Researcher: The starting design is a 92-residue minibinder against the UPF0102 protein A2Y33_03035 from unclassified Spirochaetota.

Target: MAKSNKAFGDYGEDIAGRYLEGLGYRLLAKNYRNRYGEIDLILLDNGVLVLAEVKIRRNPDDAGLEDTISMTKIKKILKCAEIYLEGNVVEFKEMRIDAVLVLEGSGAQRINHIKDIY

Starting binder: MFDFERFRDLTLRLIDAEEPEEKERIFEELHEMAEEFIRRNPSMRGSEPYREALRAHREAAEAFRRGDFRARMKLIALGQKMKRVERERAAQ

Here is the predicted structure of the unmutated complex.
């Protein structure tokens, strides 16, 4: 049960990671976890530390509700990032949380990248 | 010596804080700690990043009272800069 969900999530993260690297972001970490939570992707975009939450769906009708990240998740991401930065020296001047929605409908893969979500 | 552990703990508490008055109190303490740290480190005094940090802290306190948590991210970035300055000073 958990294995199939993890494999599908990992697949989505690989797609999102390649997409963001194609935009020029530098990937620092994937699937970072600690006692506060997890961050799917950690990247740098020209001096901005980007914490990306990745969602992958096969049903486009779910996209609107799934684009929203809860305040609870935002808080977990922020606390998780605080711990990441204690163990990893990273030069940045600003920090941002993005959502990357990967839609795998029949026939086409689409990526909806929403910068600076709340 | 700057108390980075307390600064981190207050930052974590601020992320979780729900009540506007609690947010403001935590922000003010973090602001005072940051001001003292910056005052004691000449590389930061009178600089534009210092003034930006002070403005961001004040704006963040007001924004948190309105429920806008984006200012928390700038606080995390400031904490990382302060850690780097302290590490560099200790290595000298």
């Amino acid at each position: 049960m958990a294995k199939s969900n993890k494999a599908f999530g990992d697949y989505g993260e690989d797609i999102a990671g390649r997409y963001l690297e194609g935009l020029g972001y530098r990937l620092l970490a994937k699937n970072y976890r600690n006692r506060y939570g997890e961050i799917d992707l950690i990247l740098l975009d020209n001096g901005v530390l980007v914490l990306a939450e990745v969602k992958i769906r096969r049903n486009p009708d779910d996209a609107g509700l799934e684009d929203t990240i809860s305040m609870t998740k935002i808080k977990k991401i922020l606390k998780c990032a605080e711990i990441y930065l204690e163990g990893n020296v990273v030069e940045f001047k600003e920090m941002r949380i993005d959502a990357v929605l990967v839609l795998e409908g029949s026939g086409a893969q689409r990526i909806n990248h929403i910068k600076d979500i709340y | 010596m700057f108390d980075f552990e307390r600064f981190r703990d207050l930052t974590l508490r601020l992320i979780d804080a729900e009540e506007p008055e609690e947010k403001e109190r935590i922000f003010e303490e973090l602001h005072e700690m940051a001001e003292e740290f910056i005052r004691r480190n000449p590389s930061m005094r009178g600089s534009e990043p210092y003034r930006e940090a002070l403005r961001a802290h004040r704006e963040a306190a007001e924004a948190f009272r309105r429920g806008d948590f984006r200012a928390r991210m700038k606080l995390i970035a400031l904490g990382q800069k302060m850690k780097r300055v302290e590490r560099e000073r200790a290595a000298q």

How does it sit?

Modeller: On binder helix 1, Leu12 and Ile15 lie against the target helix bearing Lys75, Leu78, Lys79 and Glu82. On helix 4, Met73, Ile76 and Ala77 cover a hydrophobic patch formed by target Leu78, Phe92, Met95 and Tyr118, with salt bridges around it. All structures and outcomes here are computed predictions, not measurements.

Researcher: Up, down or flat: binding with tryptophan in place of the binder's Phe69, tyrosine in place of Met73 and lysine in place of Ile76?

Modeller: Far down, in the prediction. These helix 4 residues cover target Leu78, Met95 and Tyr118, and the mutant has no reliable pose. Larger rings may crowd the patch, and lysine may bury a charge.

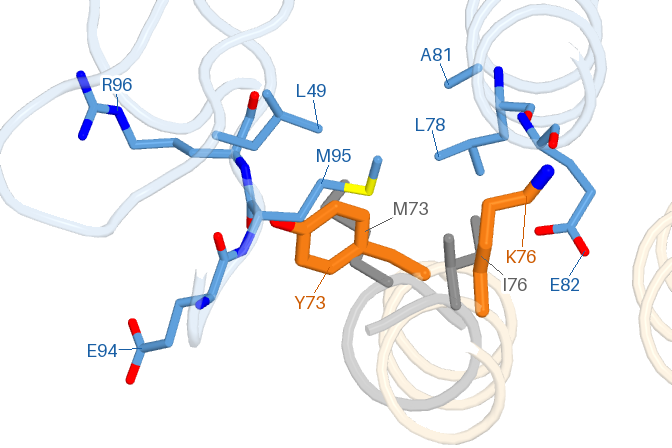
Tyrosine in place of Met73 and lysine in place of Ile76 are overlaid on the starting pose, old side chains gray, new ones orange, and target residues including Leu78 and Met95 blue. Throughout, dashed lines are the polar contacts of just the one model drawn; the discussion ignores those that don't recur across predictions.

Researcher: With asparagine in place of Ile15, leucine in place of Gln80 and lysine in place of Arg87, would the binder hold more firmly?

Modeller: No, less firmly is the prediction, with an uncertain pose. Ile15 lies against target Leu78 and the flanking Lys75 and Lys79, a surface that probably suits polar asparagine poorly. The helix 4 substitutions, near target Phe92 and Val89, may also contribute.

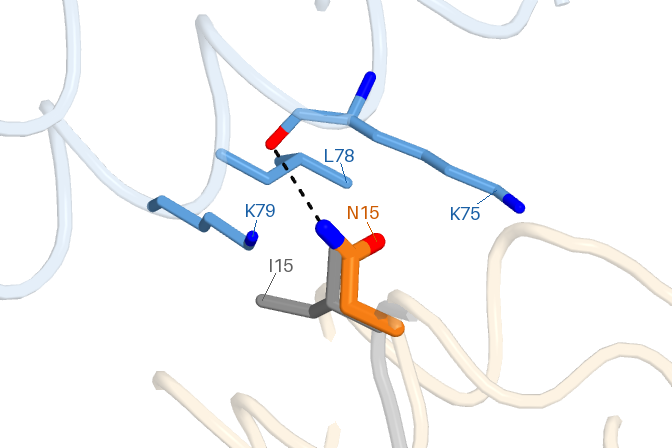
Asparagine in place of Ile15 is shown with target Lys75, Leu78 and Lys79.

Researcher: Is binding lower or higher with alanine in place of Arg8, tryptophan in place of Arg72 and alanine in place of Gln80?

Modeller: Higher, as modelled, so this becomes the parent for further substitutions. On helix 1, Ala8 gives up a salt bridge to target Glu86, while Thr11 gains a hydrogen bond to target Glu82. On helix 4, Ala80 still meets target Phe92, and Trp72 brushes target Tyr118. No single contact clearly explains the gain.

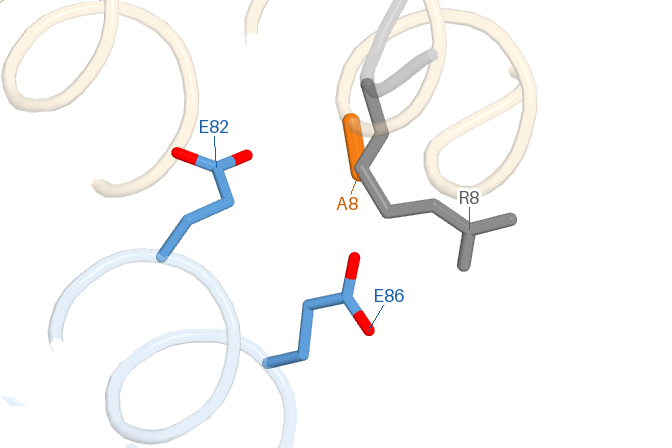
Alanine in place of Arg8 is shown with target Glu82 and Glu86.

Researcher: Is it bad news to put leucine in place of Phe7, methionine in place of Leu12 and glutamate in place of Arg70?

Modeller: Yes, predicted binding falls. Glu70 loses arginine's salt bridge to target Asp116 and its hold on target Tyr118, plausibly because two acids repel. On helix 1, Leu7 loses a faint contact and Met12 additionally reaches target Ile83.

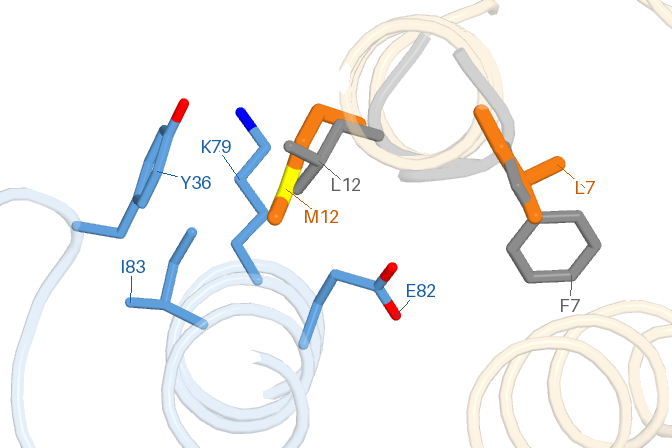
Methionine in place of Leu12 and leucine in place of Phe7 appear with target Tyr36, Glu82 and Ile83.

Researcher: What's the likely effect of isoleucine in place of Ala56, isoleucine in place of Met73 and leucine in place of Gly79?

Modeller: A large predicted gain, making this the parent. Ile73 keeps methionine's partners and adds target Arg96, Leu79 reaches target Glu82, and Ile56 on helix 3 grazes target Lys93. Binder Trp72 now rests against target Met71 and Lys75. A stiffer side chain at 73 and removal of a helical glycine could both help, but neither is isolated.

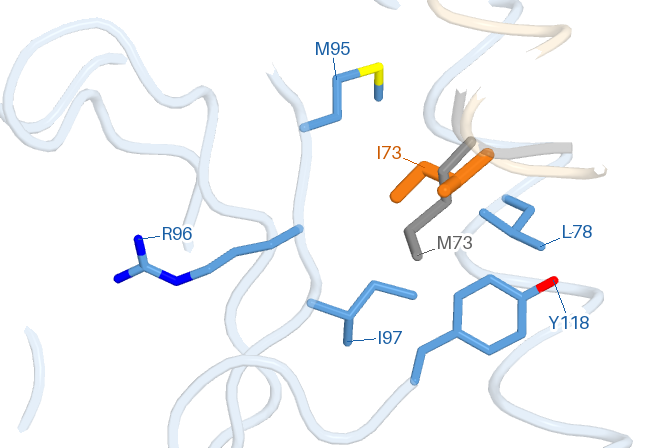
Isoleucine in place of Met73 is shown with target Leu78, Met95, Arg96 and Tyr118.

Researcher: Up, down or flat with tyrosine in place of Leu12, lysine in place of Glu52 and leucine in place of Ile56?

Modeller: Sharply down, as computed, with no dependable pose. Tyrosine may be too bulky for leucine's place among target Tyr36, Lys79 and Glu82, and Lys52 on helix 3 may repel target Lys93.

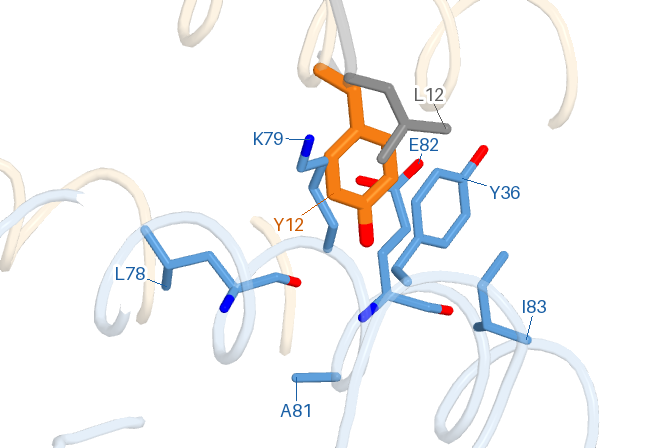
Tyrosine in place of Leu12 is overlaid on the parent's pose near target Tyr36, Lys79 and Glu82.

Researcher: Would isoleucine in place of Arg70 and leucine in place of Arg87 give a firmer hold?

Modeller: No, a much weaker one is predicted, and the placement is uncertain. These helix 4 arginines pair with target Asp116 and Glu91, respectively. Uncharged side chains cannot replace those salt bridges, and losing both may be too costly.

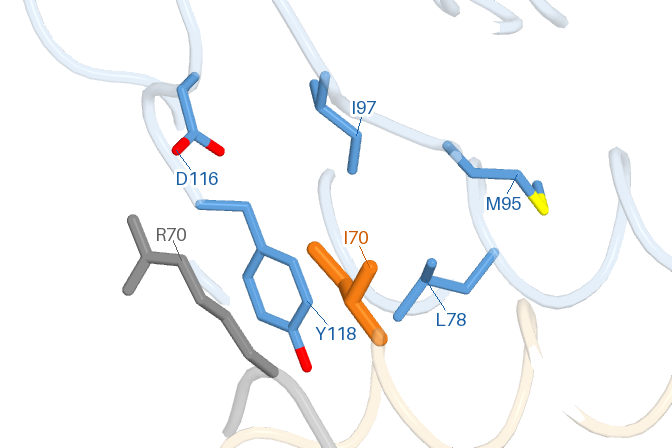
Isoleucine in place of Arg70 is overlaid on the parent's pose near target Asp116 and Tyr118.

Researcher: Is binding lower or higher with tyrosine in place of Ile73, arginine in place of Ile76 and aspartate in place of Arg87?

Modeller: Much lower, as predicted, and the binder shifts. Tyr73 keeps only target Met95, Arg76 leaves target Leu78 and Met95 while pairing with target Glu82, and Asp87 loses target Glu91. The new salt bridge apparently cannot make up for these losses.

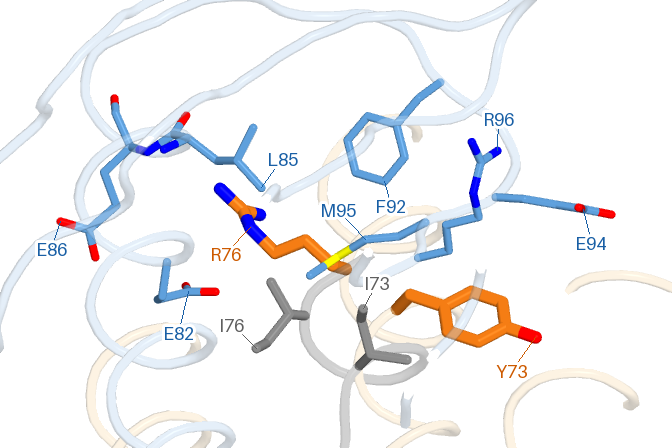
Arginine in place of Ile76 and tyrosine in place of Ile73 appear with target Glu82, Phe92 and Met95.

Researcher: Is it bad news to have leucine in place of Arg70, serine in place of Trp72 and valine in place of Ala77?

Modeller: Neither good nor bad in the prediction, so the parent stays. Leu70 loses the salt bridge but still holds target Tyr118, Ser72 loses tryptophan's packing, and Val77 keeps target Phe92 and Met95. Binder Phe69 gains target Lys75 and Leu78, so gains and losses may cancel.

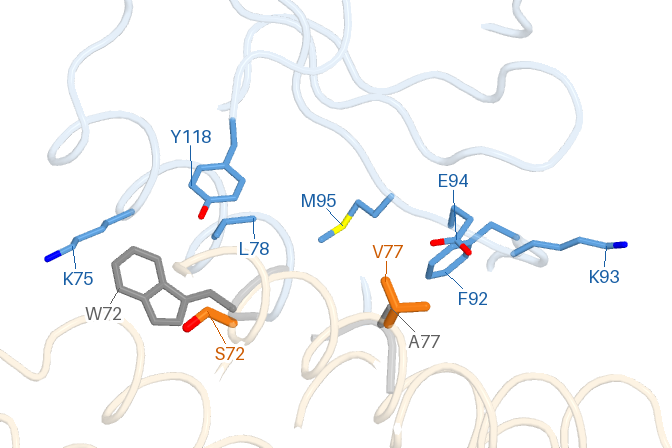
Valine in place of Ala77 and serine in place of Trp72 appear with target Lys75, Phe92 and Met95.

Researcher: What's the likely effect of tyrosine in place of Leu12 and phenylalanine in place of Lys81?

Modeller: A predicted loss. Tyr12 hydrogen-bonds to target Glu82 but leaves target Tyr36, and binder Asp16 switches from target Lys79 to Lys75. On helix 4, Phe81 loses a hydrogen bond to the backbone of target Phe92. The tyrosine may be unsettling helix 1's fit.

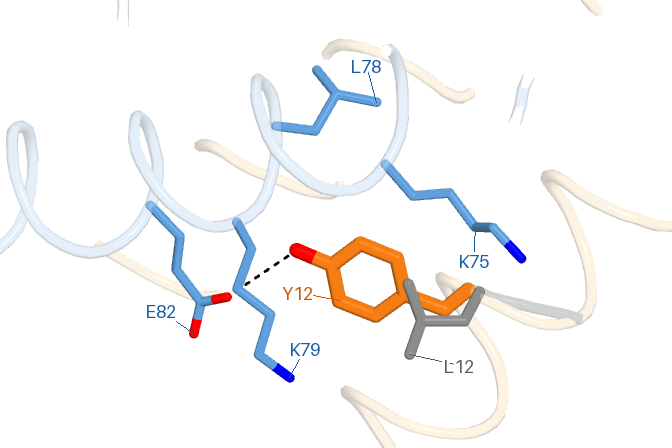
Tyrosine in place of Leu12 appears with target Lys75, Lys79 and Glu82, the parent overlaid on the new pose.

Researcher: Up, down or flat with valine in place of Leu12, threonine in place of Glu52 and histidine in place of Ile73?

Modeller: Far down, as modelled, without a trustworthy pose. Histidine is probably too polar for isoleucine's seat on target Leu78 and Met95, and valine may fall short of target Tyr36. Binder Glu52 has only faint contacts to lose.

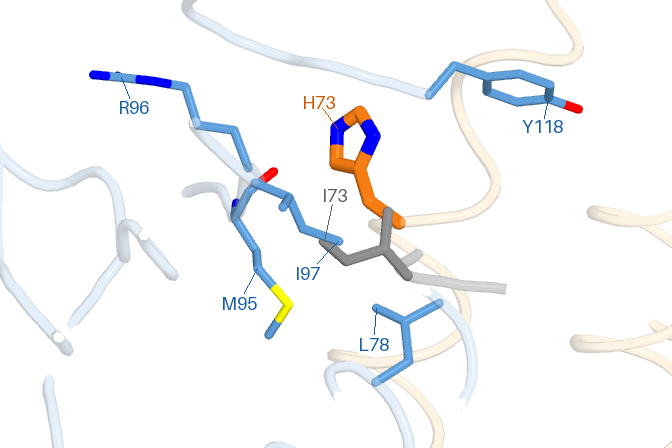
Histidine in place of Ile73 is shown with target Leu78, Met95 and Tyr118.

Researcher: Would the binder hold more firmly with tyrosine in place of Ile15 and tyrosine in place of Lys83?

Modeller: No, far less firmly, by prediction. Tyr15 still meets target Leu78 and Lys79, but the binder moves and its Phe69 leaves target Met71. Tyr83 on helix 4 loses a light touch on target Glu86. The ring at 15 may be too large for the original fit.

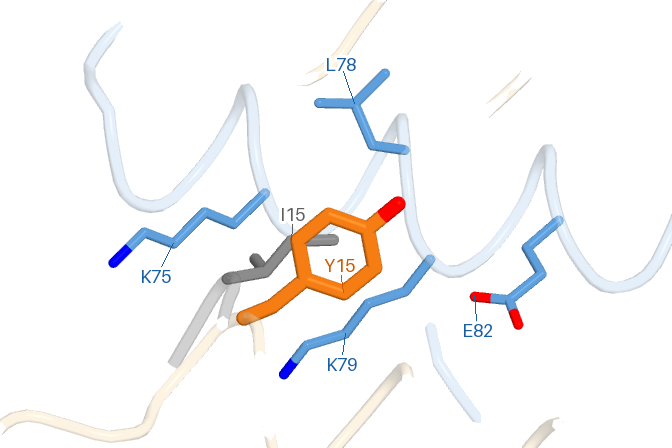
Tyrosine in place of Ile15 is shown with target Lys75, Leu78 and Lys79.

Researcher: Is binding lower or higher with serine in place of Leu12 and tryptophan in place of Arg55?

Modeller: Much lower, as computed. Little Ser12 hydrogen-bonds to target Lys79 but no longer covers target Tyr36 or Glu82. On helix 3, Trp55 loses arginine's salt bridge to target Glu94 and its bond to the backbone of target Lys93. Either loss could matter.

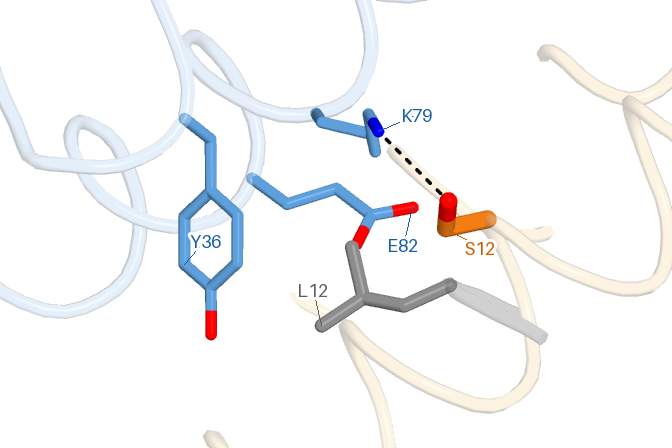
Serine in place of Leu12 is shown with target Tyr36, Lys79 and Glu82.

Researcher: Is it bad news to put aspartate in place of Ile15, valine in place of Phe69 and asparagine in place of Arg87?

Modeller: Yes, very bad for predicted binding, and no clear pose emerges. Aspartate would bring a charge against target Leu78, valine probably cannot span target Met71 and Tyr118 as the ring does, and asparagine cannot form the salt bridge to target Glu91.

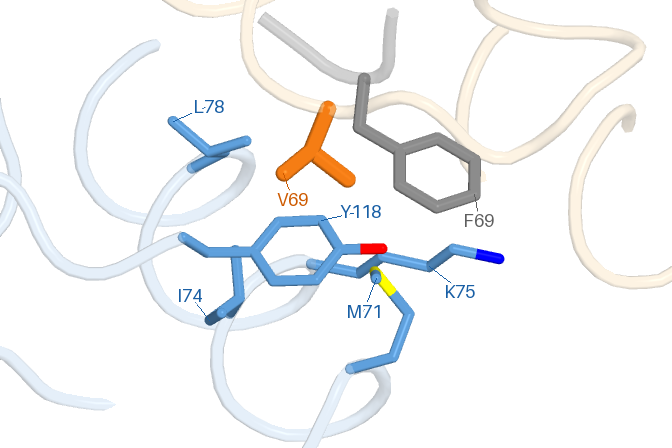
Valine in place of Phe69 is shown with target Met71, Ile74 and Tyr118.

Researcher: What's the likely effect of histidine in place of Thr11, tyrosine in place of Glu52 and methionine in place of Ile73?

Modeller: A large predicted loss. His11 keeps the hydrogen bond to target Glu82 and Tyr52 gains one to the backbone of target Phe92, but the binder is displaced. Met73 leaves target Leu78, Arg96 and Tyr118 for target Ala81 and Glu82. Methionine covers the patch in the starting design, so it may not be solely responsible.

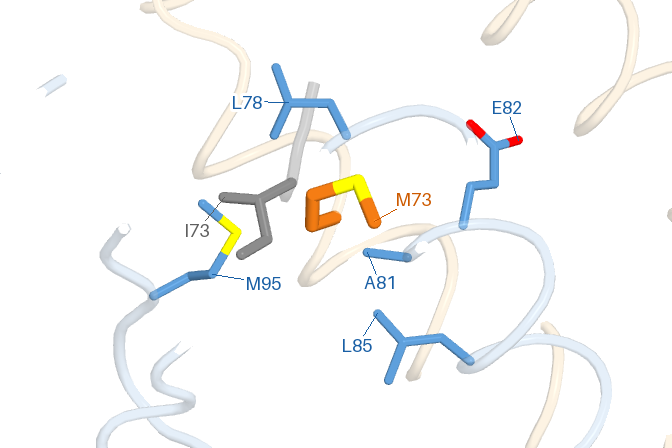
Methionine in place of Ile73 appears with target Ala81, Glu82 and Met95, the parent overlaid on the new pose.

Researcher: Up, down or flat with phenylalanine in place of Ile15, leucine in place of Arg70 and valine in place of Ile76?

Modeller: Steeply down in the prediction, with the pose unresolved. Leu70 also appears in the neutral mutant, so suspicion falls more on ring bulk at 15, or on valine being too short for target Leu78 and Met95.

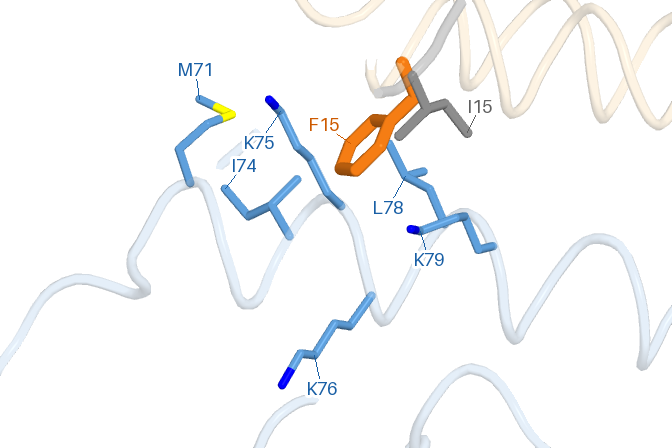
Phenylalanine in place of Ile15 is overlaid on the parent's pose near target Lys75, Leu78 and Lys79.

Researcher: Would alanine in place of Ile15 and methionine in place of Phe69 tighten the hold?

Modeller: No, the expected hold is far weaker. Ala15 only grazes target Lys75 and Lys79, while Met69 keeps target Tyr118 but trades target Met71 for Lys75. Thinner hydrophobic packing is a plausible cause.

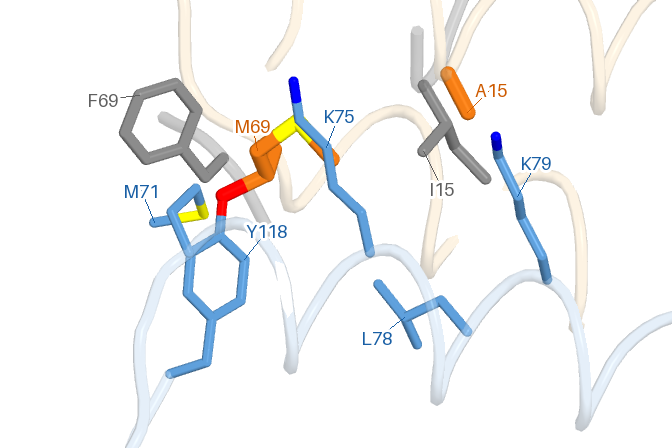
Methionine in place of Phe69 and alanine in place of Ile15 appear with target Met71, Lys75 and Tyr118.

Researcher: Is binding lower or higher with leucine in place of Ala80, alanine in place of Lys81 and leucine in place of Arg87?

Modeller: Far lower, as modelled, with no settled pose. Binder Ala80 and Lys81 both rest on target Phe92, so leucine may crowd that ring while alanine withdraws contact. Leu87 also cannot pair with target Glu91.

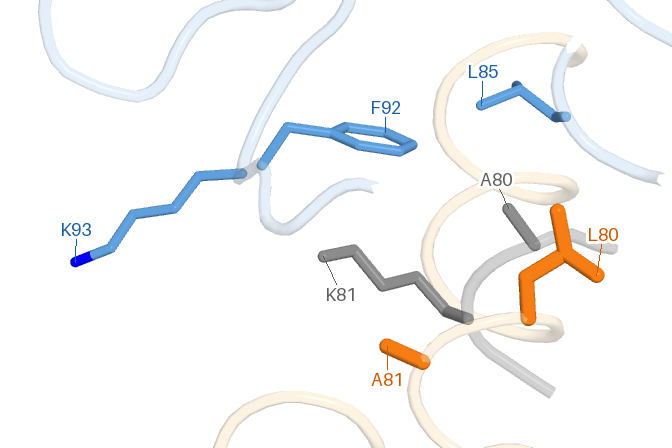
Leucine in place of Ala80 and alanine in place of Lys81 are overlaid on the parent's pose near target Leu85, Phe92 and Lys93.

Researcher: Is it bad news to have valine in place of Ala77 and leucine in place of Lys81?

Modeller: No, it's good news for predicted binding, and both are kept. Val77 retains target Phe92 and Met95 and adds target Lys93 and Glu94. Leu81 trades target Phe92 for Lys93. Modest extra hydrophobic bulk seems to fit this stretch, though the two substitutions cannot be separated.

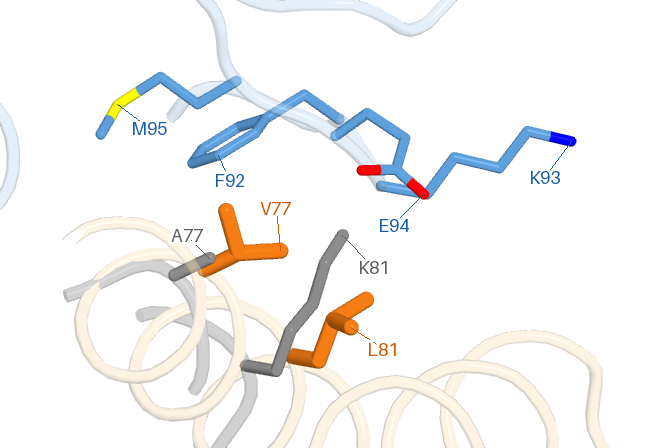
Valine in place of Ala77 and leucine in place of Lys81 appear with target Phe92, Lys93, Glu94 and Met95.

Researcher: Which design is best overall?

Modeller: That last mutant, predicted to bind far better than the start, with a confidently modelled interface. It carries Ala8, Ile56, Trp72, Ile73, Val77, Leu79, Ala80 and Leu81.

Final binder: MFDFERFADLTLRLIDAEEPEEKERIFEELHEMAEEFIRRNPSMRGSEPYREALRIHREAAEAFRRGDFRAWIKLIVLLALMKRVERERAAQ

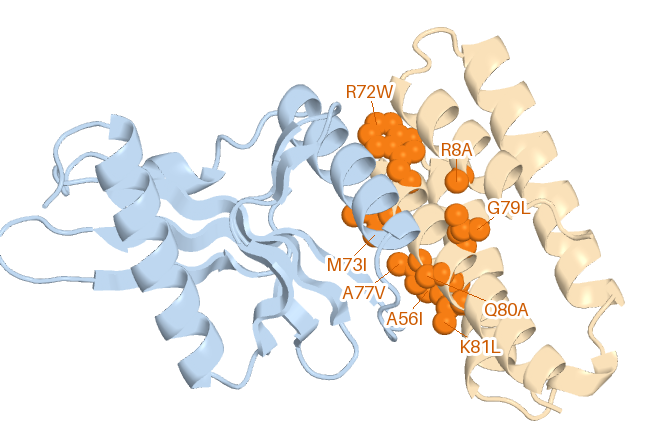
The final complex shows the target in pale blue and the binder in pale orange, with side chains that differ from the start as orange spheres.

Researcher: What does this target want from a binder?

Modeller: The predictions favor aliphatic side chains on helix 4, with Ile73, Ile76, Val77 and a small Ala80 covering target Leu78, Phe92 and Met95, and Leu81 against target Lys93. Aromatic Phe69 and Trp72 extend the binder's cover to target Met71, though one mutant loses the tryptophan at no net cost. On helix 1, they favor the medium-sized hydrophobics Leu12 and Ile15. Around the edge, binder Asp16, Arg55 and Arg70 complement target Lys79, Glu94 and Asp116.

They disfavor rings or small or polar residues at binder positions 12 and 15, rings at 73, positive charge at 76, leucine at 80 and an acid at 70. Every mutant replacing Arg87 also fares worse. Since the substitutions all come in groups, each preference remains an inference.